Shaping a helical minibinder against a Mor transcription activator domain

A helical tyrosine marks the binding site on this Mor transcription activator domain-containing protein from Rhodanobacteraceae, offering both an aromatic ring to pack against and a hydroxyl for hydrogen bonding. The binder has 88 residues and three helices. All structures here are models, and every effect on binding comes from calculation rather than from the bench.

The target sequence, which may be one domain of the protein, is: MTTLNVAQALQDELAVALQEARGLAFDEASQYAEPIVRYLQQQYGGDELYIPQPYQVRDVDEIRSARDRGESVRDTCRHFAISRRTYYRILSQL

The starting binder is: PSIAERARGYIRLFKRAKRAADREIERVAREGGEDLASVARVLGRRLEEKMNRLERLVDRGRATEEVLDQAQILAGQITWLVLFLREQ

In silico complex, binder last:
Amino acid sequence: MTTLNVAQALQDELAVALQEARGLAFDEASQYAEPIVRYLQQQYGGDELYIPQPYQVRDVDEIRSARDRGESVRDTCRHFAISRRTYYRILSQL
Amino acid sequence: PSIAERARGYIRLFKRAKRAADREIERVAREGGEDLASVARVLGRRLEEKMNRLERLVDRGRATEEVLDQAQILAGQITWLVLFLREQ
Repeated sequence: MTTLNVAQALQDELAVALQEARGLAFDEASQYAEPIVRYLQQQYGGDELYIPQPYQVRDVDEIRSARDRGESVRDTCRHFAISRRTYYRILSQL
Repeated sequence: PSIAERARGYIRLFKRAKRAADREIERVAREGGEDLASVARVLGRRLEEKMNRLERLVDRGRATEEVLDQAQILAGQITWLVLFLREQ
């Protein structure tokens, strides 16, 4: 699974959401959606899918290892799809 | 883990991210970004409806590889929405 598949499907869904919420024609909505999704792919995408794995990859040891490797709190929270509050709560349980 | 267990993992992650997205949407609306908030609400609802359909398939014992792939995509999409909203 690549972030390309996530981005391609998201662009269409965002365009439909723009159409529904703002009354835009689909082609116009697509023009607004494309740069937003391209930005997200550039910021959060890559050659590998950048989303949390199933619940097993969210254990405390993996989050601690990311911290010890020097990954930022923001990046770690993004990797494991948790809030900063949850991040600190998980680490404080040690 | 089985295909069904992996799919349920993405469903749980989606639900947590959806709650985070809803909180960020409410924040954006309060800060004067109702145009963006209204679009994000529609997007979040549409993604959730798709995930609910996948969850029903999993609950009925029909967690195929296609269902797993789609759950992973939706979990990624809602995660990107949360991250985008937090930058607003």

That tyrosine, target Tyr44, meets Trp80, Leu83 and Glu87 on the binder's third helix. The binder's second helix lies along the target from Leu10 to Arg22, mixing hydrophobic packing with salt bridges. Each mutant carries one or more swaps in the binder and is compared with the template, the best design up to that point.

E31R reverses a charge on the first helix, where Glu31 has no lasting contact with the target. It is predicted to boost binding, and the mutant becomes the template. Arg31 makes no stable contact either, and binder Leu13 leaves target Pro52, so direct contacts do not explain the gain.

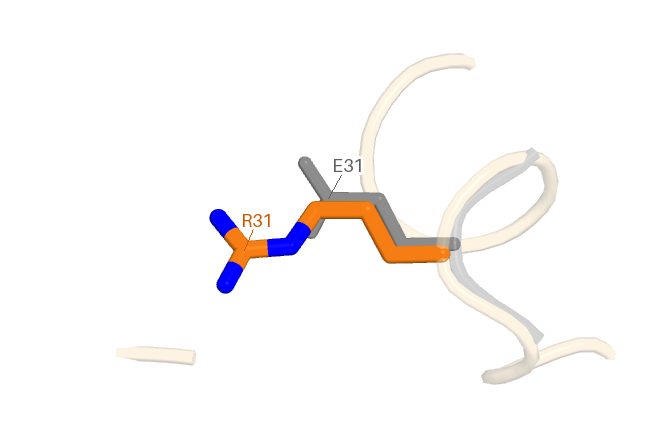
E31R, with the old side chain in gray and the new in orange; target residues, blue in these close-ups, are too distant to appear. Only one of the repeated predictions is pictured each time, with dashes for its possible hydrogen bonds; the text follows the consensus of the predictions, so the two can differ.

R16L+V42W+I73Y+L83M spans all three helices. Arg16 rests on target Pro54, Val42 on target Ala17 and Glu20, and Leu83 on target Tyr44, Ala81 and Ile82, while Ile73 grazes target Val6 and Leu49. The mutant ranks far lower and has no reliable binding geometry. Two new aromatic rings may crowd the interface, though no swap can be blamed individually.

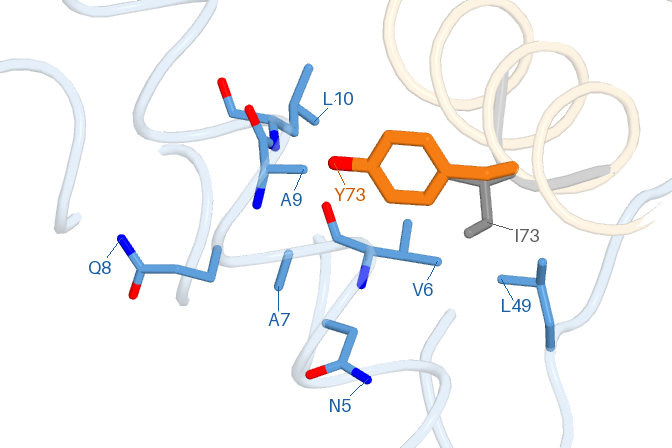
I73Y with target Asn5 to Leu10 and Leu49.

D69E lengthens a third-helix acid that has no consistent partner in the template. The swap is computed to be strongly unfavorable. Glu69 reaches target Met1, but the binder shifts, and its Leu13, Arg16 and Thr79 lose target Ile51, Pro54 and Pro52, respectively. The new contact seems poor compensation in this setting.

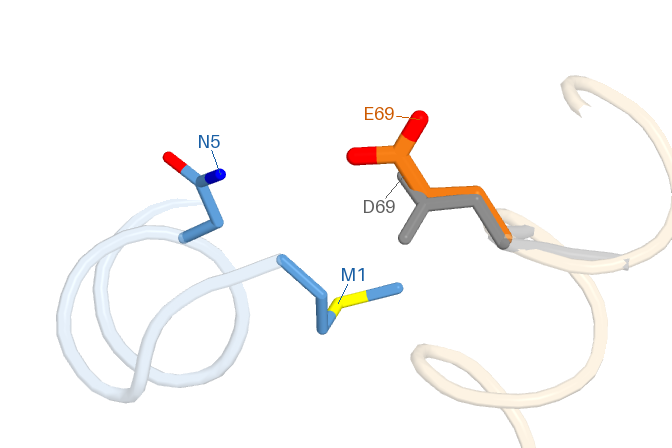
D69E with target Met1 and Asn5.

L83H puts a polar ring in place of the third-helix leucine lying against target Tyr44, Ala81 and Ile82. Binding is predicted to diminish sharply. His83 keeps only Tyr44, and the repositioned binder gains contacts with target Pro54 and Leu4 while its Leu13 and Arg16 lose theirs. Histidine probably fits this nonpolar patch less well than leucine.

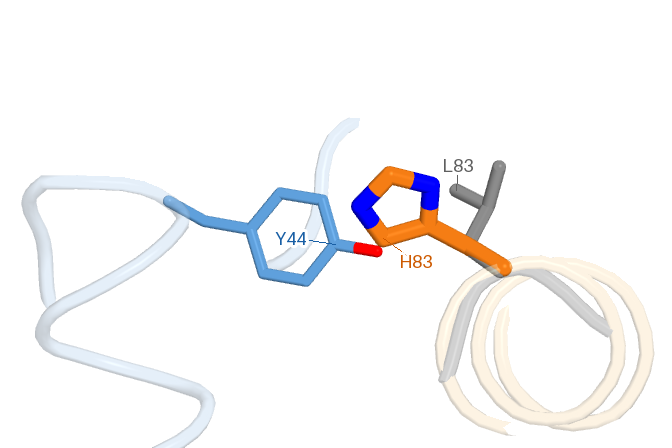
L83H beside target Tyr44.

L13G+A17L+I73W+L83V alters Leu13, which touches target Ile51 and Pro54, and the noncontacting Ala17, both on the first helix, along with Ile73 near target Val6 and Leu49 and Leu83 on the Tyr44 patch. This mutant ranks much lower, and its placement is uncertain. Glycine removes a packing side chain and tends to loosen helices, one possible cause among several.

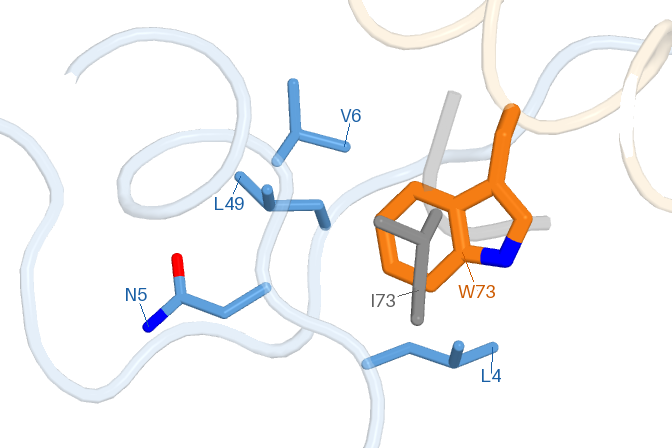
I73W with target Leu4, Asn5, Val6 and Leu49.

R45K+R46Q+R86I+E87Y changes four charged residues. On the second helix, Arg45 pairs with target Glu20, and Arg46 pairs with target Glu13 while touching Val16. On the third, Arg86 leans on target Tyr55 and hydrogen-bonds to the Ala81 backbone, and Glu87 hydrogen-bonds to target Tyr39 and Tyr44. The set is computed to be highly unfavorable, leaving no dependable model of the complex. Disturbing so many polar links at once may be the cause.

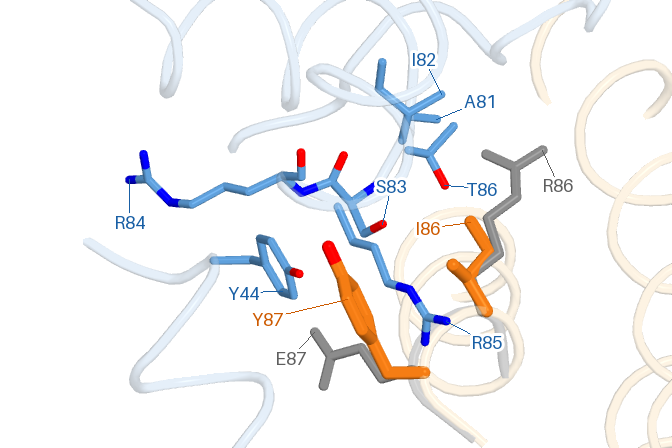
E87Y and R86I with target Tyr44 and Ala81 to Thr86.

R45Q+R46K+R86Q+E87Y revisits those salt bridges and hydrogen bonds, this time keeping the positive charge that faces target Glu13. It too is predicted to diminish binding greatly, with the binder's position unresolved. One lysine is apparently not enough in either arrangement, although the shared E87Y could also be responsible.

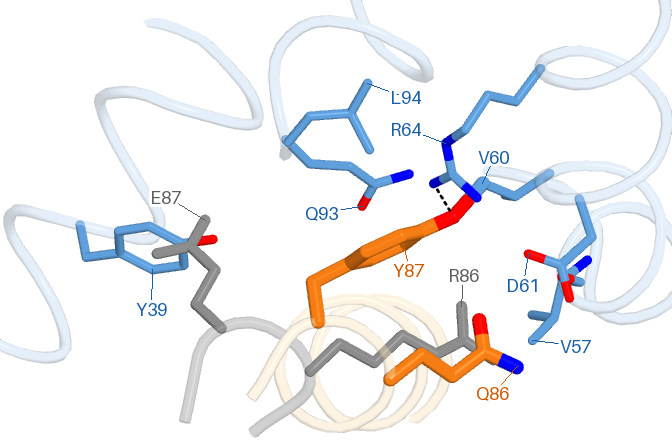
E87Y and R86Q with target residues including Tyr39, Val57, Asp61 and Arg64.

R86K alone keeps the charge of the arginine that meets target Tyr55 and Ala81. The mutant ranks lower. Lys86 finds no lasting partner, and as the binder moves, its Arg16 leaves target Pro54 and its Asp35 loses a salt bridge to target Arg22. Arginine's reach and flat, hydrogen-bonding tip seem to matter beyond its charge.

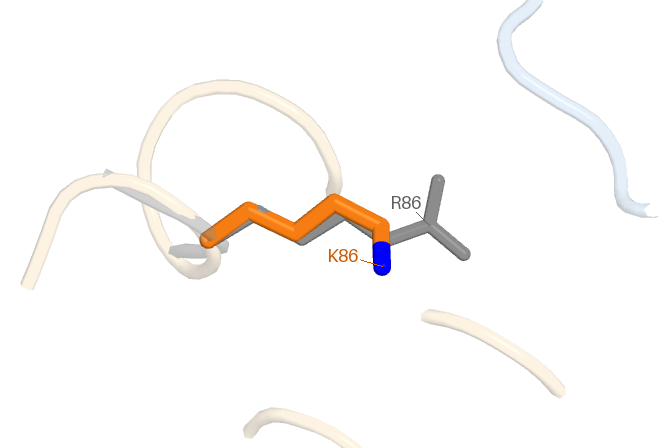
R86K, with no target residue near enough to draw.

G9A adds a methyl group at a first-helix position with no regular target contact. The swap is computed to be unfavorable. Ala9 also stays clear of the target, and binder Arg16 loses target Pro54. Alanine usually stabilizes helices, and the contacts offer little explanation.

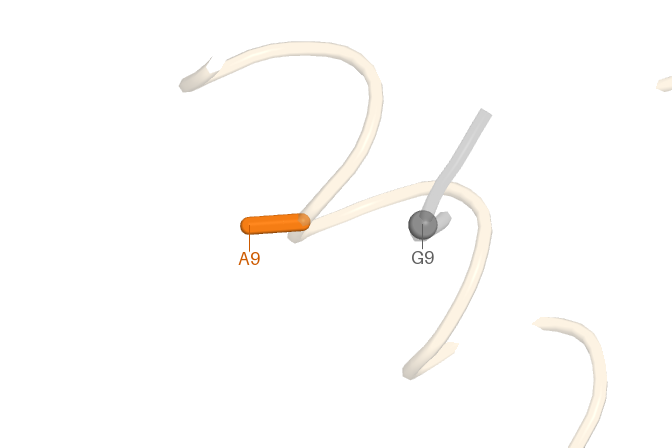
G9A, with no target residue within drawing range.

V39T+L43I+Q72L+R86A involves the hydrophobic face of the second helix, where Val39 sits against target Ala17, Leu18, Ala21 and Arg22, and Leu43 against target Leu10, Glu13 and Leu14. Gln72 touches target Leu49, and Arg86 target Tyr55 and Ala81. Predicted binding diminishes steeply, and no credible docked arrangement emerges. A hydroxyl in a nonpolar patch could contribute, as could losing Arg86.

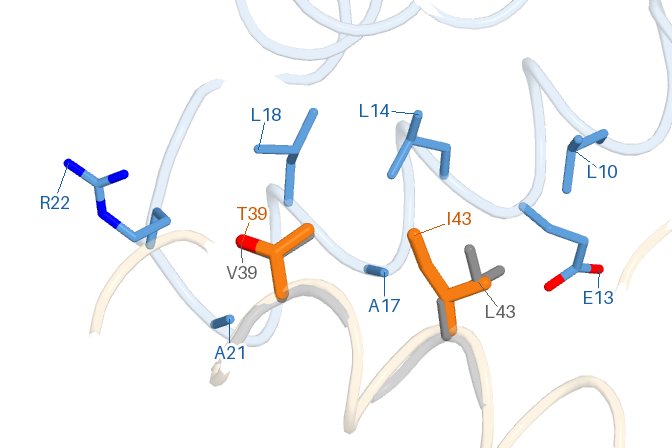
V39T and L43I with target Leu10, Glu13, Leu14, Ala17, Leu18, Ala21 and Arg22.

A17F+V39I+L43F+L83Y enlarges the noncontacting Ala17, the Val39 and Leu43 pair lying along target Leu10 to Arg22, and Leu83 beside target Tyr44. The mutant ranks far below the template. Phe43 adds target Ala17, but Ile39 keeps only target Leu18 and Arg22, and neither Phe17 nor Tyr83 settles on the target. The binder shifts, suggesting that the combined bulk is hard to accommodate.

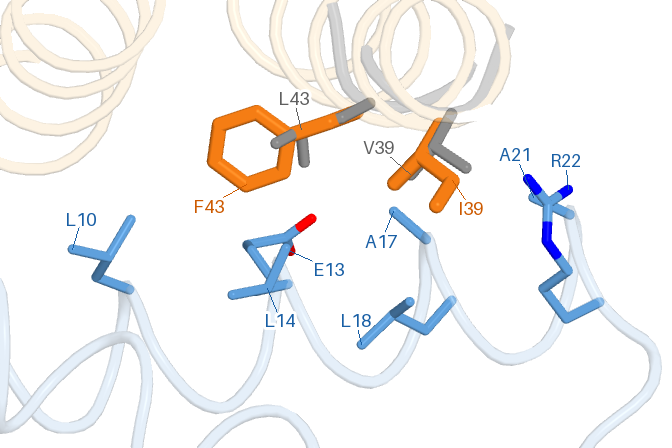
V39I and L43F with target residues including Leu10, Leu14, Leu18 and Arg22.

R45L replaces only the arginine paired with target Glu20. It is predicted to diminish binding severely, and the binder can no longer be placed with confidence. Leucine cannot form the salt bridge, which probably helps position the second helix. The same loss may have hurt the earlier mutant carrying R45Q.

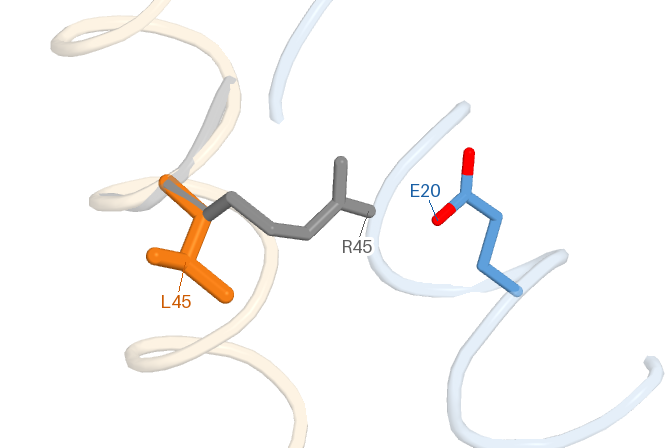
R45L opposite target Glu20.

R86I, now by itself, removes both charge and hydrogen bonding from the side chain at target Tyr55 and Ala81. The calculation finds it very unfavorable. Ile86 moves to target Leu91, and despite some new packing by the first helix, the binder loses the salt bridge from its Asp35 to target Arg22. As with lysine, the substitute seems unable to hold the template's orientation.

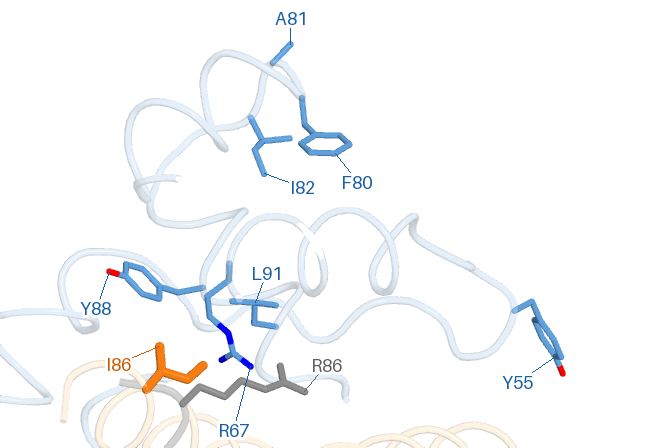
R86I with target residues including Tyr55, Ala81, Ile82 and Leu91.

V42Y+L43V+R45N+A75W changes Val42 against target Ala17 and Glu20, Leu43 against target Leu10, Glu13 and Leu14, Arg45 at target Glu20, and the third helix's Ala75 against target Ile51. It ranks much lower and yields no trustworthy complex. Losing the Glu20 salt bridge might suffice, though the size changes could add to the cost.

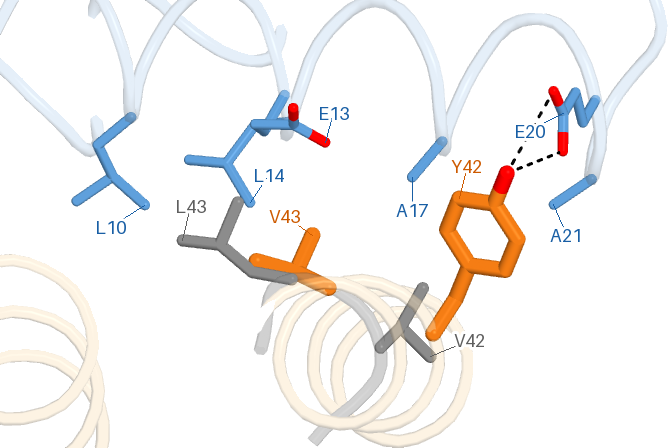
L43V and V42Y with target Leu10, Glu13, Leu14, Ala17, Glu20 and Ala21.

G9A+D69E+G76I+Q77S combines swaps at the noncontacting Gly9 and Asp69 with two in the middle of the third helix. Gly76 only brushes target Ile51, while Gln77 hydrogen-bonds to the target Val6 backbone and touches Leu10. The combination is predicted to boost binding and becomes the template, retaining E31R. In the shifted complex, Ile76 packs against target Val6 and Pro52, Ser77 skims target Val6 and Leu10, and Glu69 meets target Met1. Ala9 remains unengaged, and binder Leu13 loses target Ile51. Isoleucine plausibly fills space that glycine leaves empty, perhaps with serine making room, but neither swap is tested alone. G9A and D69E are each unfavorable separately, so their effects may depend on context.

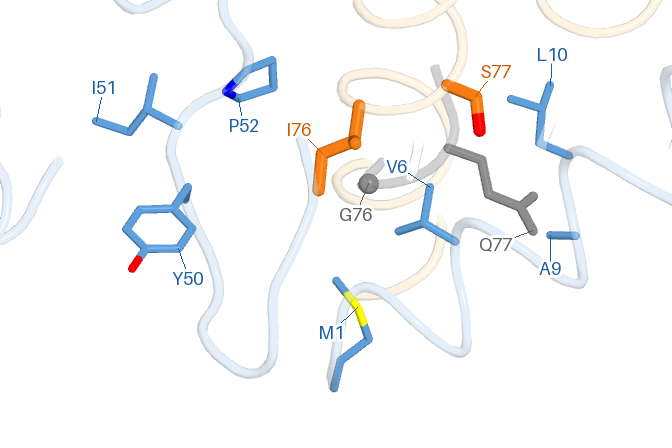
Q77S and G76I with target residues including Val6, Leu10, Ile51 and Pro52.

V82I extends a third-helix valine that has no persistent target contact. The mutant ranks about level, so the template stays. Ile82 is likewise unengaged, consistent with a tolerant position, although the binder shifts, its Leu13 gaining target Pro54 and its Arg16 losing a salt bridge to target Asp59.

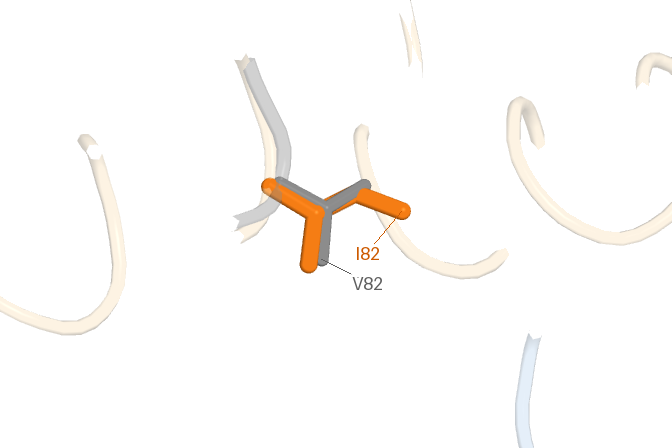
V82I, with no target residue close enough to show.

The best design overall carries E31R+G9A+D69E+G76I+Q77S. It ranks far higher than the starting binder, and its interface is confidently predicted.

Its sequence is: PSIAERARAYIRLFKRAKRAADREIERVARRGGEDLASVARVLGRRLEEKMNRLERLVDRGRATEEVLEQAQILAISITWLVLFLREQ

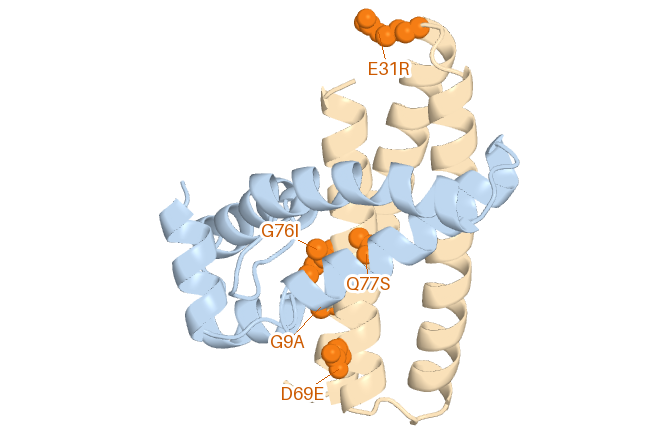
The final complex, with the target in pale blue, the binder in pale orange and side chains that differ from the start as orange spheres.

The predictions favor a second helix with modest aliphatic side chains at binder positions 39, 42 and 43, bordered by positive charges: Arg45 for target Glu20, and Arg46 and Lys50 for target Glu13. On the third helix, Trp80 lies among target Val6, Leu10, Leu40 and Tyr44, and Phe84 covers target Ile36 and Leu40, though neither is varied here. The models also favor leucine at 83 against target Tyr44, an acid at 87 for target Tyr39 and Tyr44, and, within the combination tested, isoleucine at 76 beside a small residue at 77. Arginine is preferred at 31 and 86, although neither has a lasting contact in the final model. The changes they argue against are removing the Glu20 salt bridge, putting a polar ring at 83, and adding several bulky side chains at once.